The binder covered a largely helical surface on a conjugal transfer protein from the Pseudomonas syringae group. Alanines and larger hydrophobic residues, including an isoleucine, a methionine and a tryptophan, lay there among polar and charged side chains. Every structure described here was modelled, and every effect on binding was computed rather than measured.

Target sequence: MSSVALSTIALTFACASLTMLGEPCHAETMVFTNQANPVFNTGNAKIVFVDAVEALEAQISEGLPADPSQAAAEAKRRMEGPSGRRFINGMRDAQQGVADAWSLQVEKLPAVVVDRAYVTYGISDVGAAEQLIASSREARKP

Starting binder sequence: QEITLSDLFAVLGGVPSPPPKFDSEEEMKEELEKAIKAIKKFFNTDDDEIAYLLGLNYALKQGMPPEIAKKLIKEILKEQ

Backbone model:
Amino acid sequence: MSSVALSTIALTFACASLTMLGEPCHAETMVFTNQANPVFNTGNAKIVFVDAVEALEAQISEGLPADPSQAAAEAKRRMEGPSGRRFINGMRDAQQGVADAWSLQVEKLPAVVVDRAYVTYGISDVGAAEQLIASSREARKP
Amino acid sequence: QEITLSDLFAVLGGVPSPPPKFDSEEEMKEELEKAIKAIKKFFNTDDDEIAYLLGLNYALKQGMPPEIAKKLIKEILKEQ
Repeated sequence: MSSVALSTIALTFACASLTMLGEPCHAETMVFTNQANPVFNTGNAKIVFVDAVEALEAQISEGLPADPSQAAAEAKRRMEGPSGRRFINGMRDAQQGVADAWSLQVEKLPAVVVDRAYVTYGISDVGAAEQLIASSREARKP
Repeated sequence: QEITLSDLFAVLGGVPSPPPKFDSEEEMKEELEKAIKAIKKFFNTDDDEIAYLLGLNYALKQGMPPEIAKKLIKEILKEQ
């Protein structure tokens, strides 16, 4: 039986007979950051801004009156209009980013996370972080 | 207790979240039931997606684990 290491999902349906062998398909890279910590050399990494929720809330809340009753009425009006639609559409993705950071226990920014298991902190060059992780993984093979 | 507008949009200038102190999923669910009810009443909305997203925003600010909060809010919305 030829082993195929395209991905663990490909191997789990042996009845589907994925015969590609040996090598992992590719690493999956996520980057968690914010506006204060720009990153570069990102390649195909998924970039998650953990402050996106706060940015959306600040946008919808800009210029609200100080009086709580008036602020509530204006906030409701905005939620019923185009600003509210933009807020809802953006919030869906922003909240998933925060959930991912929580699930991966991201503690510092920027964070480069490979295969949901290996992390670097404080390296803004994403390609360099990926290379560091790859080198570390090779050195630790038994 | 009713969740105020201040609780739903209290991100202007970094209003502190309460400590994340829930002893059980049941406590979290009770808090989320109050939040969802307040959101639906305040925005006069039948849109479960709006209630879900705003409820989840509240849950995250309370320090609830995101996957637990998502599960509980979905349960609450089915029950209503």

The binder was an 80-residue minibinder with four helices. Its first two helices touched the target around Ile60 and from Ala72 to Met79, its third lay against Glu57 and the stretch from Phe87 to Val98, and the start of its fourth reached the target's Trp102. Each step tested one mutation on the incumbent, the best design up to that point.

Step 1 changed Leu8 to Asn in the binder's first helix, where the leucine had no consistent contact with the target. Predicted affinity was essentially unchanged, and the starting design remained the incumbent. The binder shifted on the target, but the asparagine found no steady partner either, so there was probably little to gain or lose.

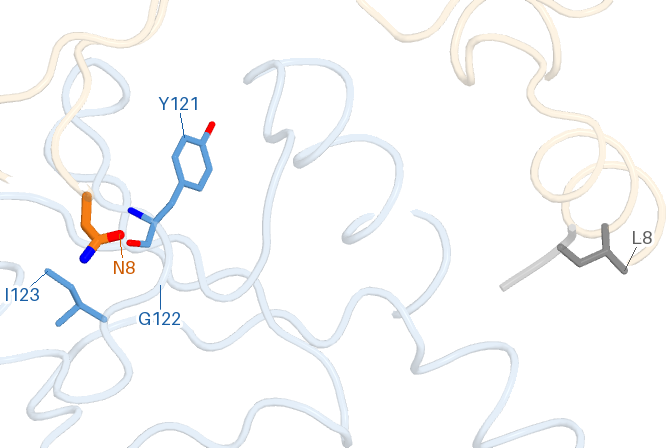
Leu8 to Asn near target Tyr121, Gly122 and Ile123, with the old binder laid onto the new pose, the old side chain gray, the new one orange and target residues blue. Throughout, dashed lines are the polar contacts of just the one model drawn; the discussion ignores those that don't recur across predictions.

Step 2 took Leu53 to Val in the third helix. The leucine had rested against the target's Ile88 and Arg92, with a backbone hydrogen bond to Gln95. The mutant was predicted to bind far more tightly and became the incumbent. Valine kept those interactions and added the target's Met91, while the binder settled into a new position with its Asn57 against Met91 and its Leu60 against target Gln95. The shorter side chain plausibly let the whole helix seat more snugly.

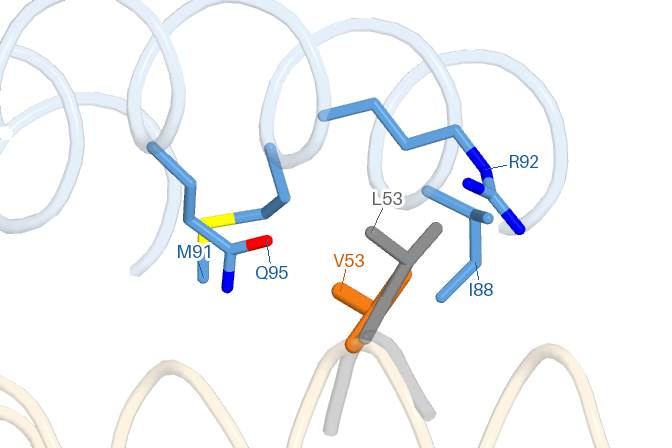
Leu53 to Val, with target Ile88, Met91, Arg92 and Gln95.

One turn along that helix, the binder's Leu56 leaned on the target's Gln95, and step 3 changed Leu56 to Phe. This was expected to reduce affinity and was discarded. The ring still touched Gln95, but the binder moved and its Leu60 came away from that glutamine. Extra bulk may have disturbed the seating of the helix.

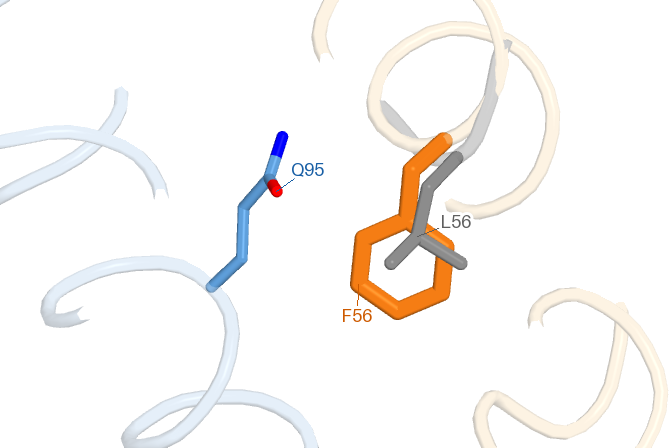
Leu56 to Phe beside target Gln95.

Step 4 introduced Pro66 to Phe at the start of the binder's fourth helix, where the proline sat against the target's Ala99 and Trp102. The result was inferior by the score. Phenylalanine touched Gln95 and Ala99 in a shifted pose, and nearby interactions came apart: binder Leu60 left target Val98, binder Pro65 left Trp102, and binder Lys70 lost its hydrogen bond to target Gln96. The compact proline apparently fitted in a way that the aromatic ring could not.

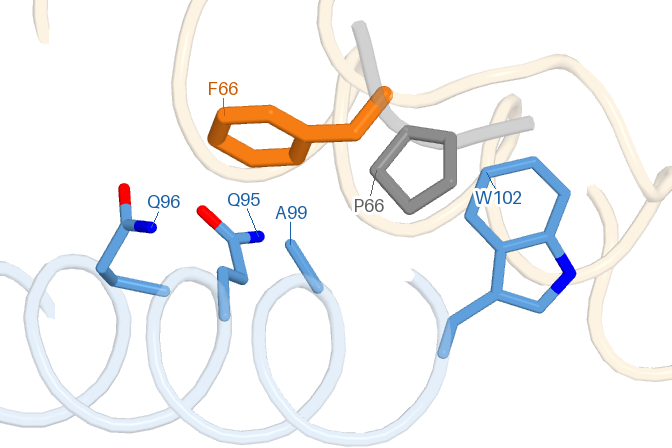
Pro66 to Phe, with target Gln95, Gln96, Ala99 and Trp102.

In step 5 the mutation was Asn57 to Met, in the third helix. The asparagine had hydrogen-bonded to the target's Glu57 and touched its Met91. The two designs were about level by the score, so the incumbent stayed. Methionine lay against the same target residues without the hydrogen bond, suggesting that a flexible nonpolar chain could make up for it through packing.

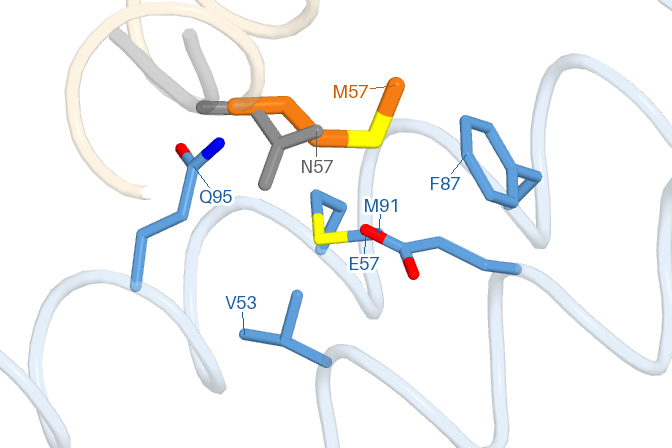
Asn57 to Met among target Val53, Glu57, Phe87, Met91 and Gln95.

Step 6 changed Leu5 to Val in the first helix. This leucine had touched the target's Ala75 in the starting design but had no stable partner in the incumbent. No real change in affinity was expected, and the mutation was not kept. Valine reached the target's Ile60 and Ser61, and binder Phe42 gained a backbone hydrogen bond to target Lys76. Added contacts did not necessarily mean a better design.

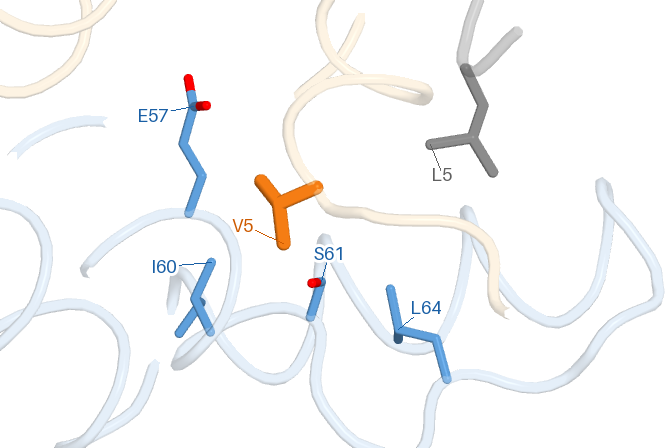
Leu5 to Val near target Glu57, Ile60, Ser61 and Leu64, with the old binder laid onto the new pose.

The binder's Phe42, in the second helix, rested on the target's Ala72. Step 7 changed Phe42 to Trp, and the mutant was predicted to bind more weakly. The indole touched Lys76 as well as Ala72, but the binder was displaced. Accommodating the larger ring may have cost more than the added packing returned.

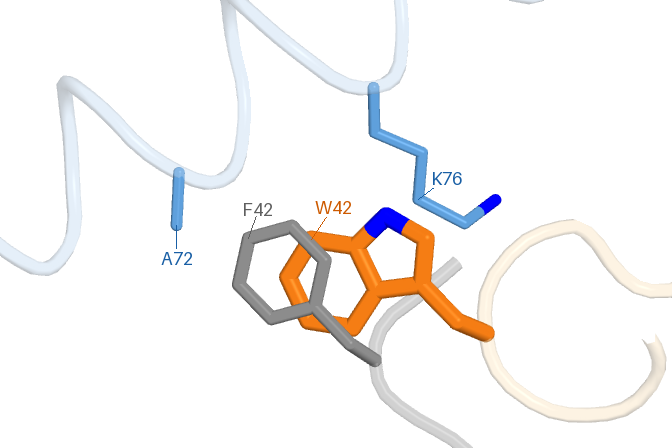
Phe42 to Trp, with target Ala72 and Lys76.

Step 8 tried Asn44 to Trp in the loop after the second helix, where the asparagine only grazed the target's Lys76. Predicted binding stayed much as it was, as did the incumbent. Tryptophan also did no more than brush that lysine, so the position seemed too peripheral for a large side chain to matter.

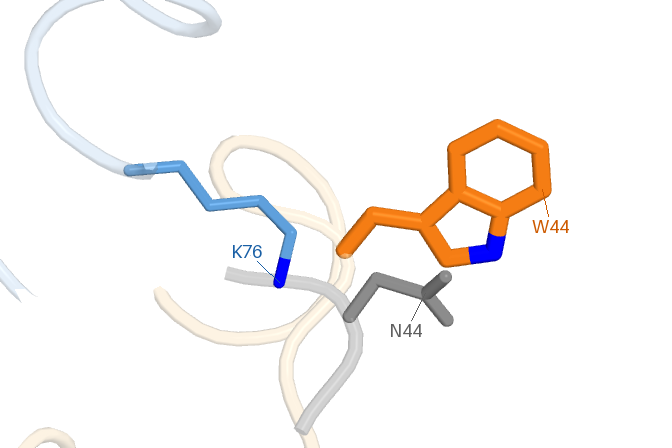
Asn44 to Trp near target Lys76.

Step 9 changed Pro66 to Glu, replacing the binder's ring against target Ala99 and Trp102 with an acid. This was expected to reduce affinity sharply. The modelling gave no reliable placement for the binder, so no new contacts could be read from it. A charge on such a nonpolar patch was a plausible cause, though only on chemical grounds.

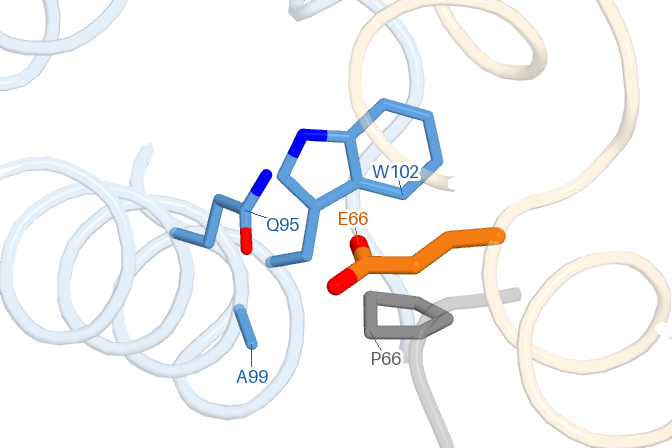
Pro66 to Glu, with target Gln95, Ala99 and Trp102.

The preceding binder residue, Pro65, lay in a loop and also touched the target's Trp102. Step 10 changed Pro65 to Ile, which came out roughly equal by the score and was not adopted. Isoleucine kept the tryptophan contact, and a salt bridge appeared elsewhere between binder Asp47 and target Arg85. A nonpolar side chain seemed sufficient here, with no special need for proline.

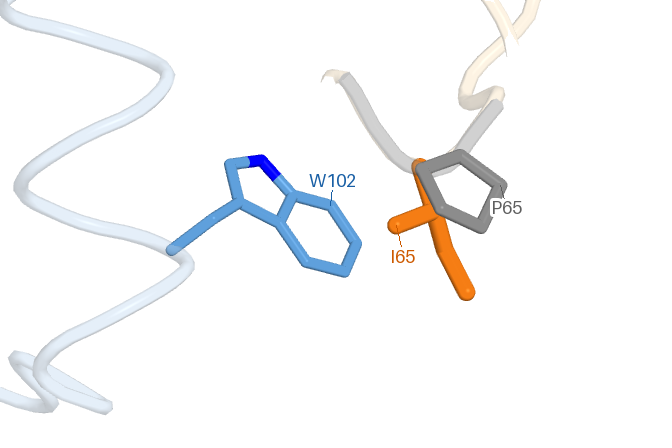
Pro65 to Ile beside target Trp102.

Step 11 made the mutation Pro66 to Asp, again removing the proline from the target's Ala99 and Trp102. The design was predicted to bind much more weakly. Aspartate retained only Ala99. Binder Pro65 and Leu60 lost target Trp102 and Val98 respectively, and binder Asn57 lost its hydrogen bond to target Glu57, although binder Ser6 gained a backbone bond to that glutamate. As with step 9, a carboxylate, which is costly to strip of water, probably suited this patch poorly.

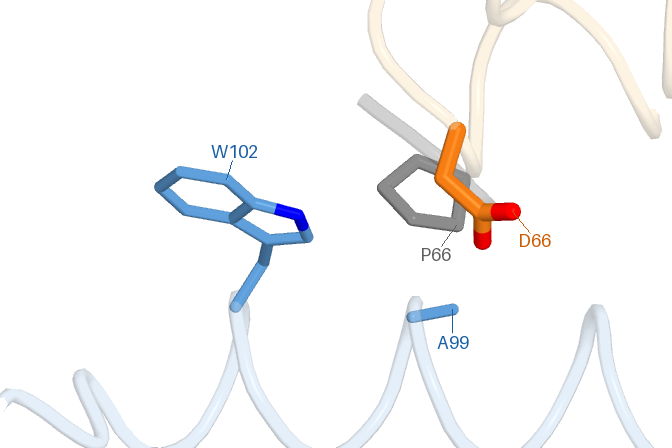
Pro66 to Asp, with target Ala99 and Trp102.

Step 12 shortened Leu60 to Ala in the third helix, where the leucine lay against the target's Gln95 and Val98. Affinity was expected to be about the same, and the incumbent stood. Alanine made no lasting contact, while binder Phe42 picked up target Lys76. Either that gain compensated, or the leucine had contributed less than its contacts implied.

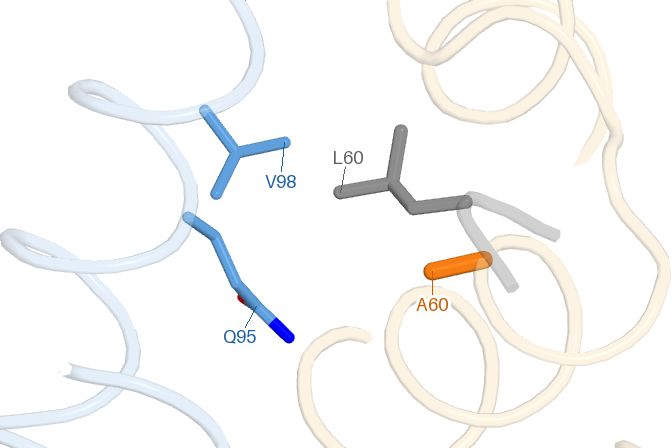
Leu60 to Ala near target Gln95 and Val98.

In step 13, Phe42 to Tyr added a hydroxyl to the binder's ring on target Ala72. The score hardly distinguished it from the incumbent, which was retained. Tyrosine still touched Ala72 and hydrogen-bonded to its backbone, with a shift in pose. The new bond may merely have repaid the cost of taking the hydroxyl out of water.

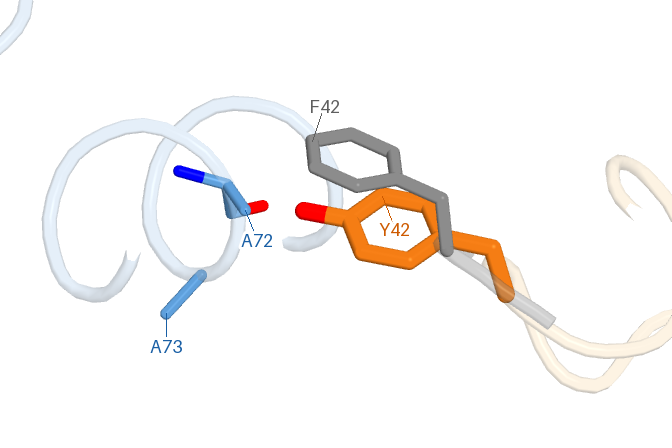
Phe42 to Tyr, with target Ala72 and Ala73.

Step 14 changed Pro66 to His at the binder's contact with target Ala99 and Trp102. Weaker binding was predicted. Histidine kept those partners and even hydrogen-bonded to the backbone of the target's Gln95, yet binder Leu60, Pro65 and Lys70 lost their hold on target Val98, Trp102 and Gln96 respectively. The proline's value therefore seemed to include keeping its neighbours in place.

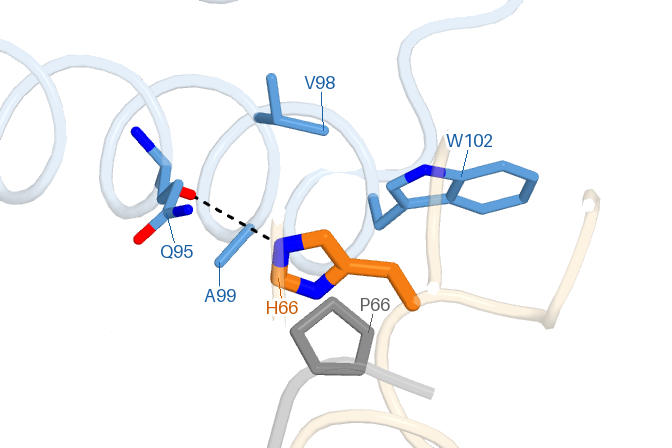
Pro66 to His, with target Gln95, Val98, Ala99 and Trp102.

With Pro66 to Trp, step 15 offered a much larger ring to the proline's target partners, Ala99 and Trp102. This design was far inferior by the score. The binder shifted, and the new side chain lay on target Gln95 and Ala99. Binder Pro65 parted from Trp102, and the bond from binder Lys70 to target Gln96 broke. Aromatic, polar and acidic replacements had all fared worse, pointing to a need for proline's small size, nonpolar surface or rigid backbone.

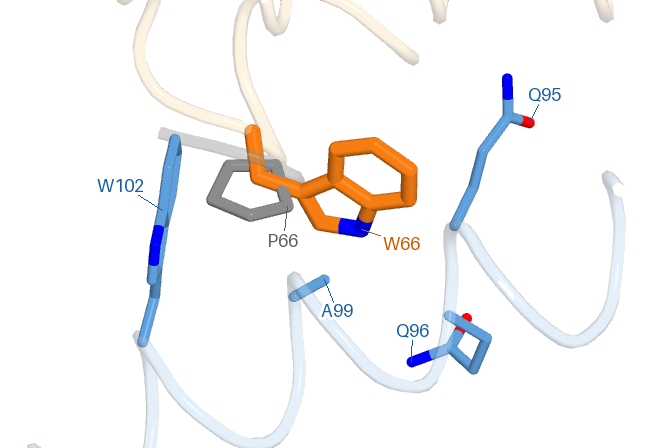
Pro66 to Trp, with target Gln95, Gln96, Ala99 and Trp102.

Step 16 changed Phe42 to Val, removing the binder's aromatic ring from the target's Ala72. The mutation was expected to enhance affinity, and this design, which also carried Val53, became the incumbent. Valine only skimmed Ala72 and the pose moved, so its own contacts did not account for the gain. With tryptophan worse and tyrosine neutral, the likeliest reading was that less bulk let the rest of the binder settle better.

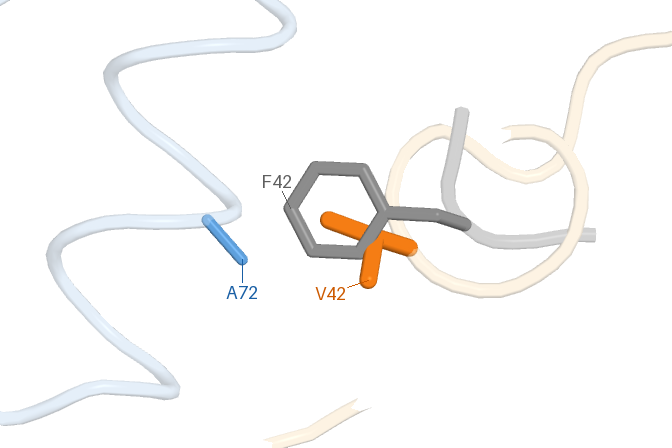
Phe42 to Val beside target Ala72.

Step 17 trimmed Ile36 to Val in the second helix, at a position with no persistent target contact. The mutant was inferior to the new incumbent by the score. Valine made no steady contact either, leaving the result unexplained by the interface, though the missing methyl group might have loosened the binder's own packing.

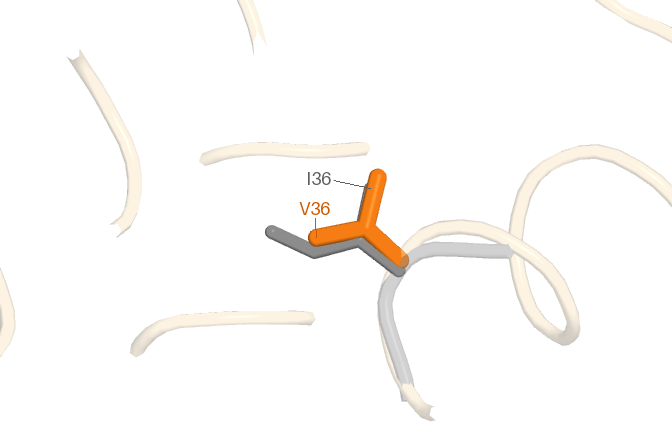
Ile36 to Val, with no target residue near enough to draw.

Step 18 changed Asn57 to Tyr, replacing the binder side chain that hydrogen-bonded to target Glu57 and touched Met91. A large reduction in affinity was expected. Tyrosine pressed against the target's Val53, Glu57 and Met91 without that hydrogen bond, and binder Lys61 lost its salt bridge to Glu57. Since methionine had dropped the same hydrogen bond harmlessly, the rigid ring and the broken salt bridge were the likelier causes.

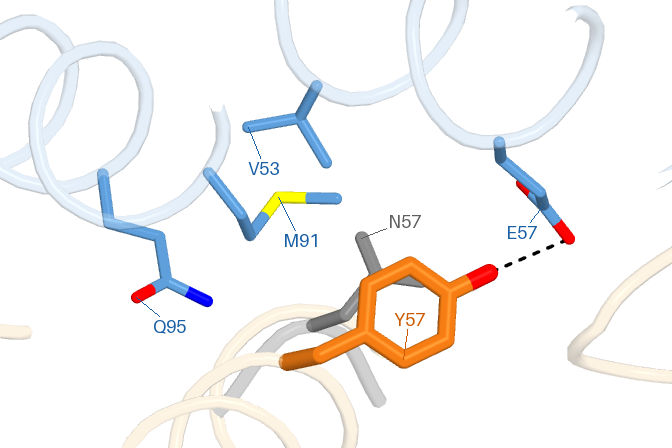
Asn57 to Tyr among target Val53, Glu57, Met91 and Gln95.

Step 19 changed Lys61 to Arg in the third helix, where the lysine formed that salt bridge with the target's Glu57. The design was predicted to bind more weakly and was set aside. Arginine preserved the bridge, but binder Ile50 lost target Met79 while binder Val53 picked up target Arg92. The broader charged group may have nudged the helix, although these contacts offered no firm explanation.

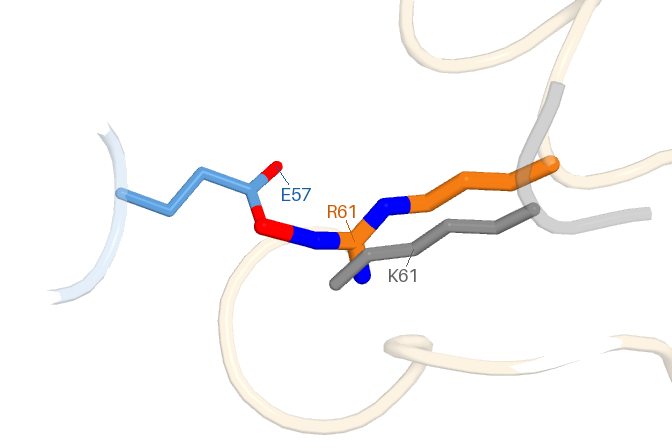
Lys61 to Arg beside target Glu57.

The best design overall was the one from step 16, carrying Leu53 to Val and Phe42 to Val. It was predicted to bind far more tightly than the starting design, and its interface was modelled with confidence.

Final binder sequence: QEITLSDLFAVLGGVPSPPPKFDSEEEMKEELEKAIKAIKKVFNTDDDEIAYVLGLNYALKQGMPPEIAKKLIKEILKEQ

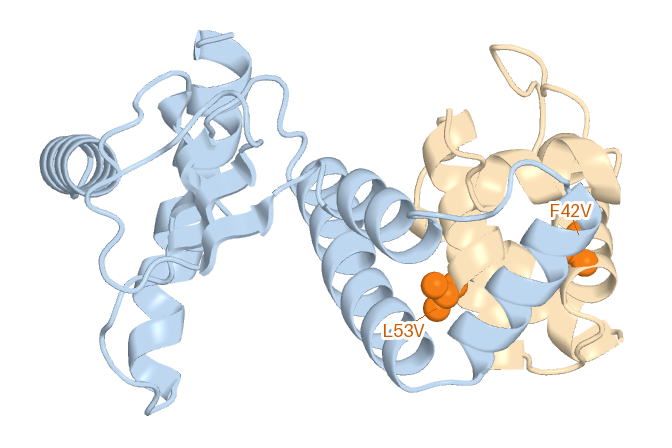
The whole final complex, with the target pale blue, the binder pale orange and the side chains that differ from the start shown as orange spheres.

For this target, the predictions favored a close-fitting third helix with modest side chains. Valine at binder position 53, against target Ile88 and Met91, gave the largest gain. Around it, binder Ile50 and Leu54 covered target Met79 and Phe87, and binder Glu49 paired with target Arg92, though these binder residues were never varied. Leucine was preferred to phenylalanine at position 56. Facing target Glu57, the models favored asparagine or methionine over tyrosine at binder position 57, and lysine over arginine at 61.

At the target's Ala99 and Trp102, they favored proline at binder position 66 over every replacement tried, with a nonpolar neighbour at 65 and Lys70 bonded to target Gln96. Toward the other end, valine suited binder position 42 better than an aromatic ring, while binder Phe43 covered target Ala75 and Met79. In the final model, the binder's first helix also lay along target Ile60, Ser61, Pro68 and Ala72, although the earlier mutations at positions 5 and 8 had made little difference, as had those at 44 and 60. The changes the predictions argued against were acids or aromatic rings at 66, added ring bulk at 42, 56 and 57, and trimming the binder's Ile36.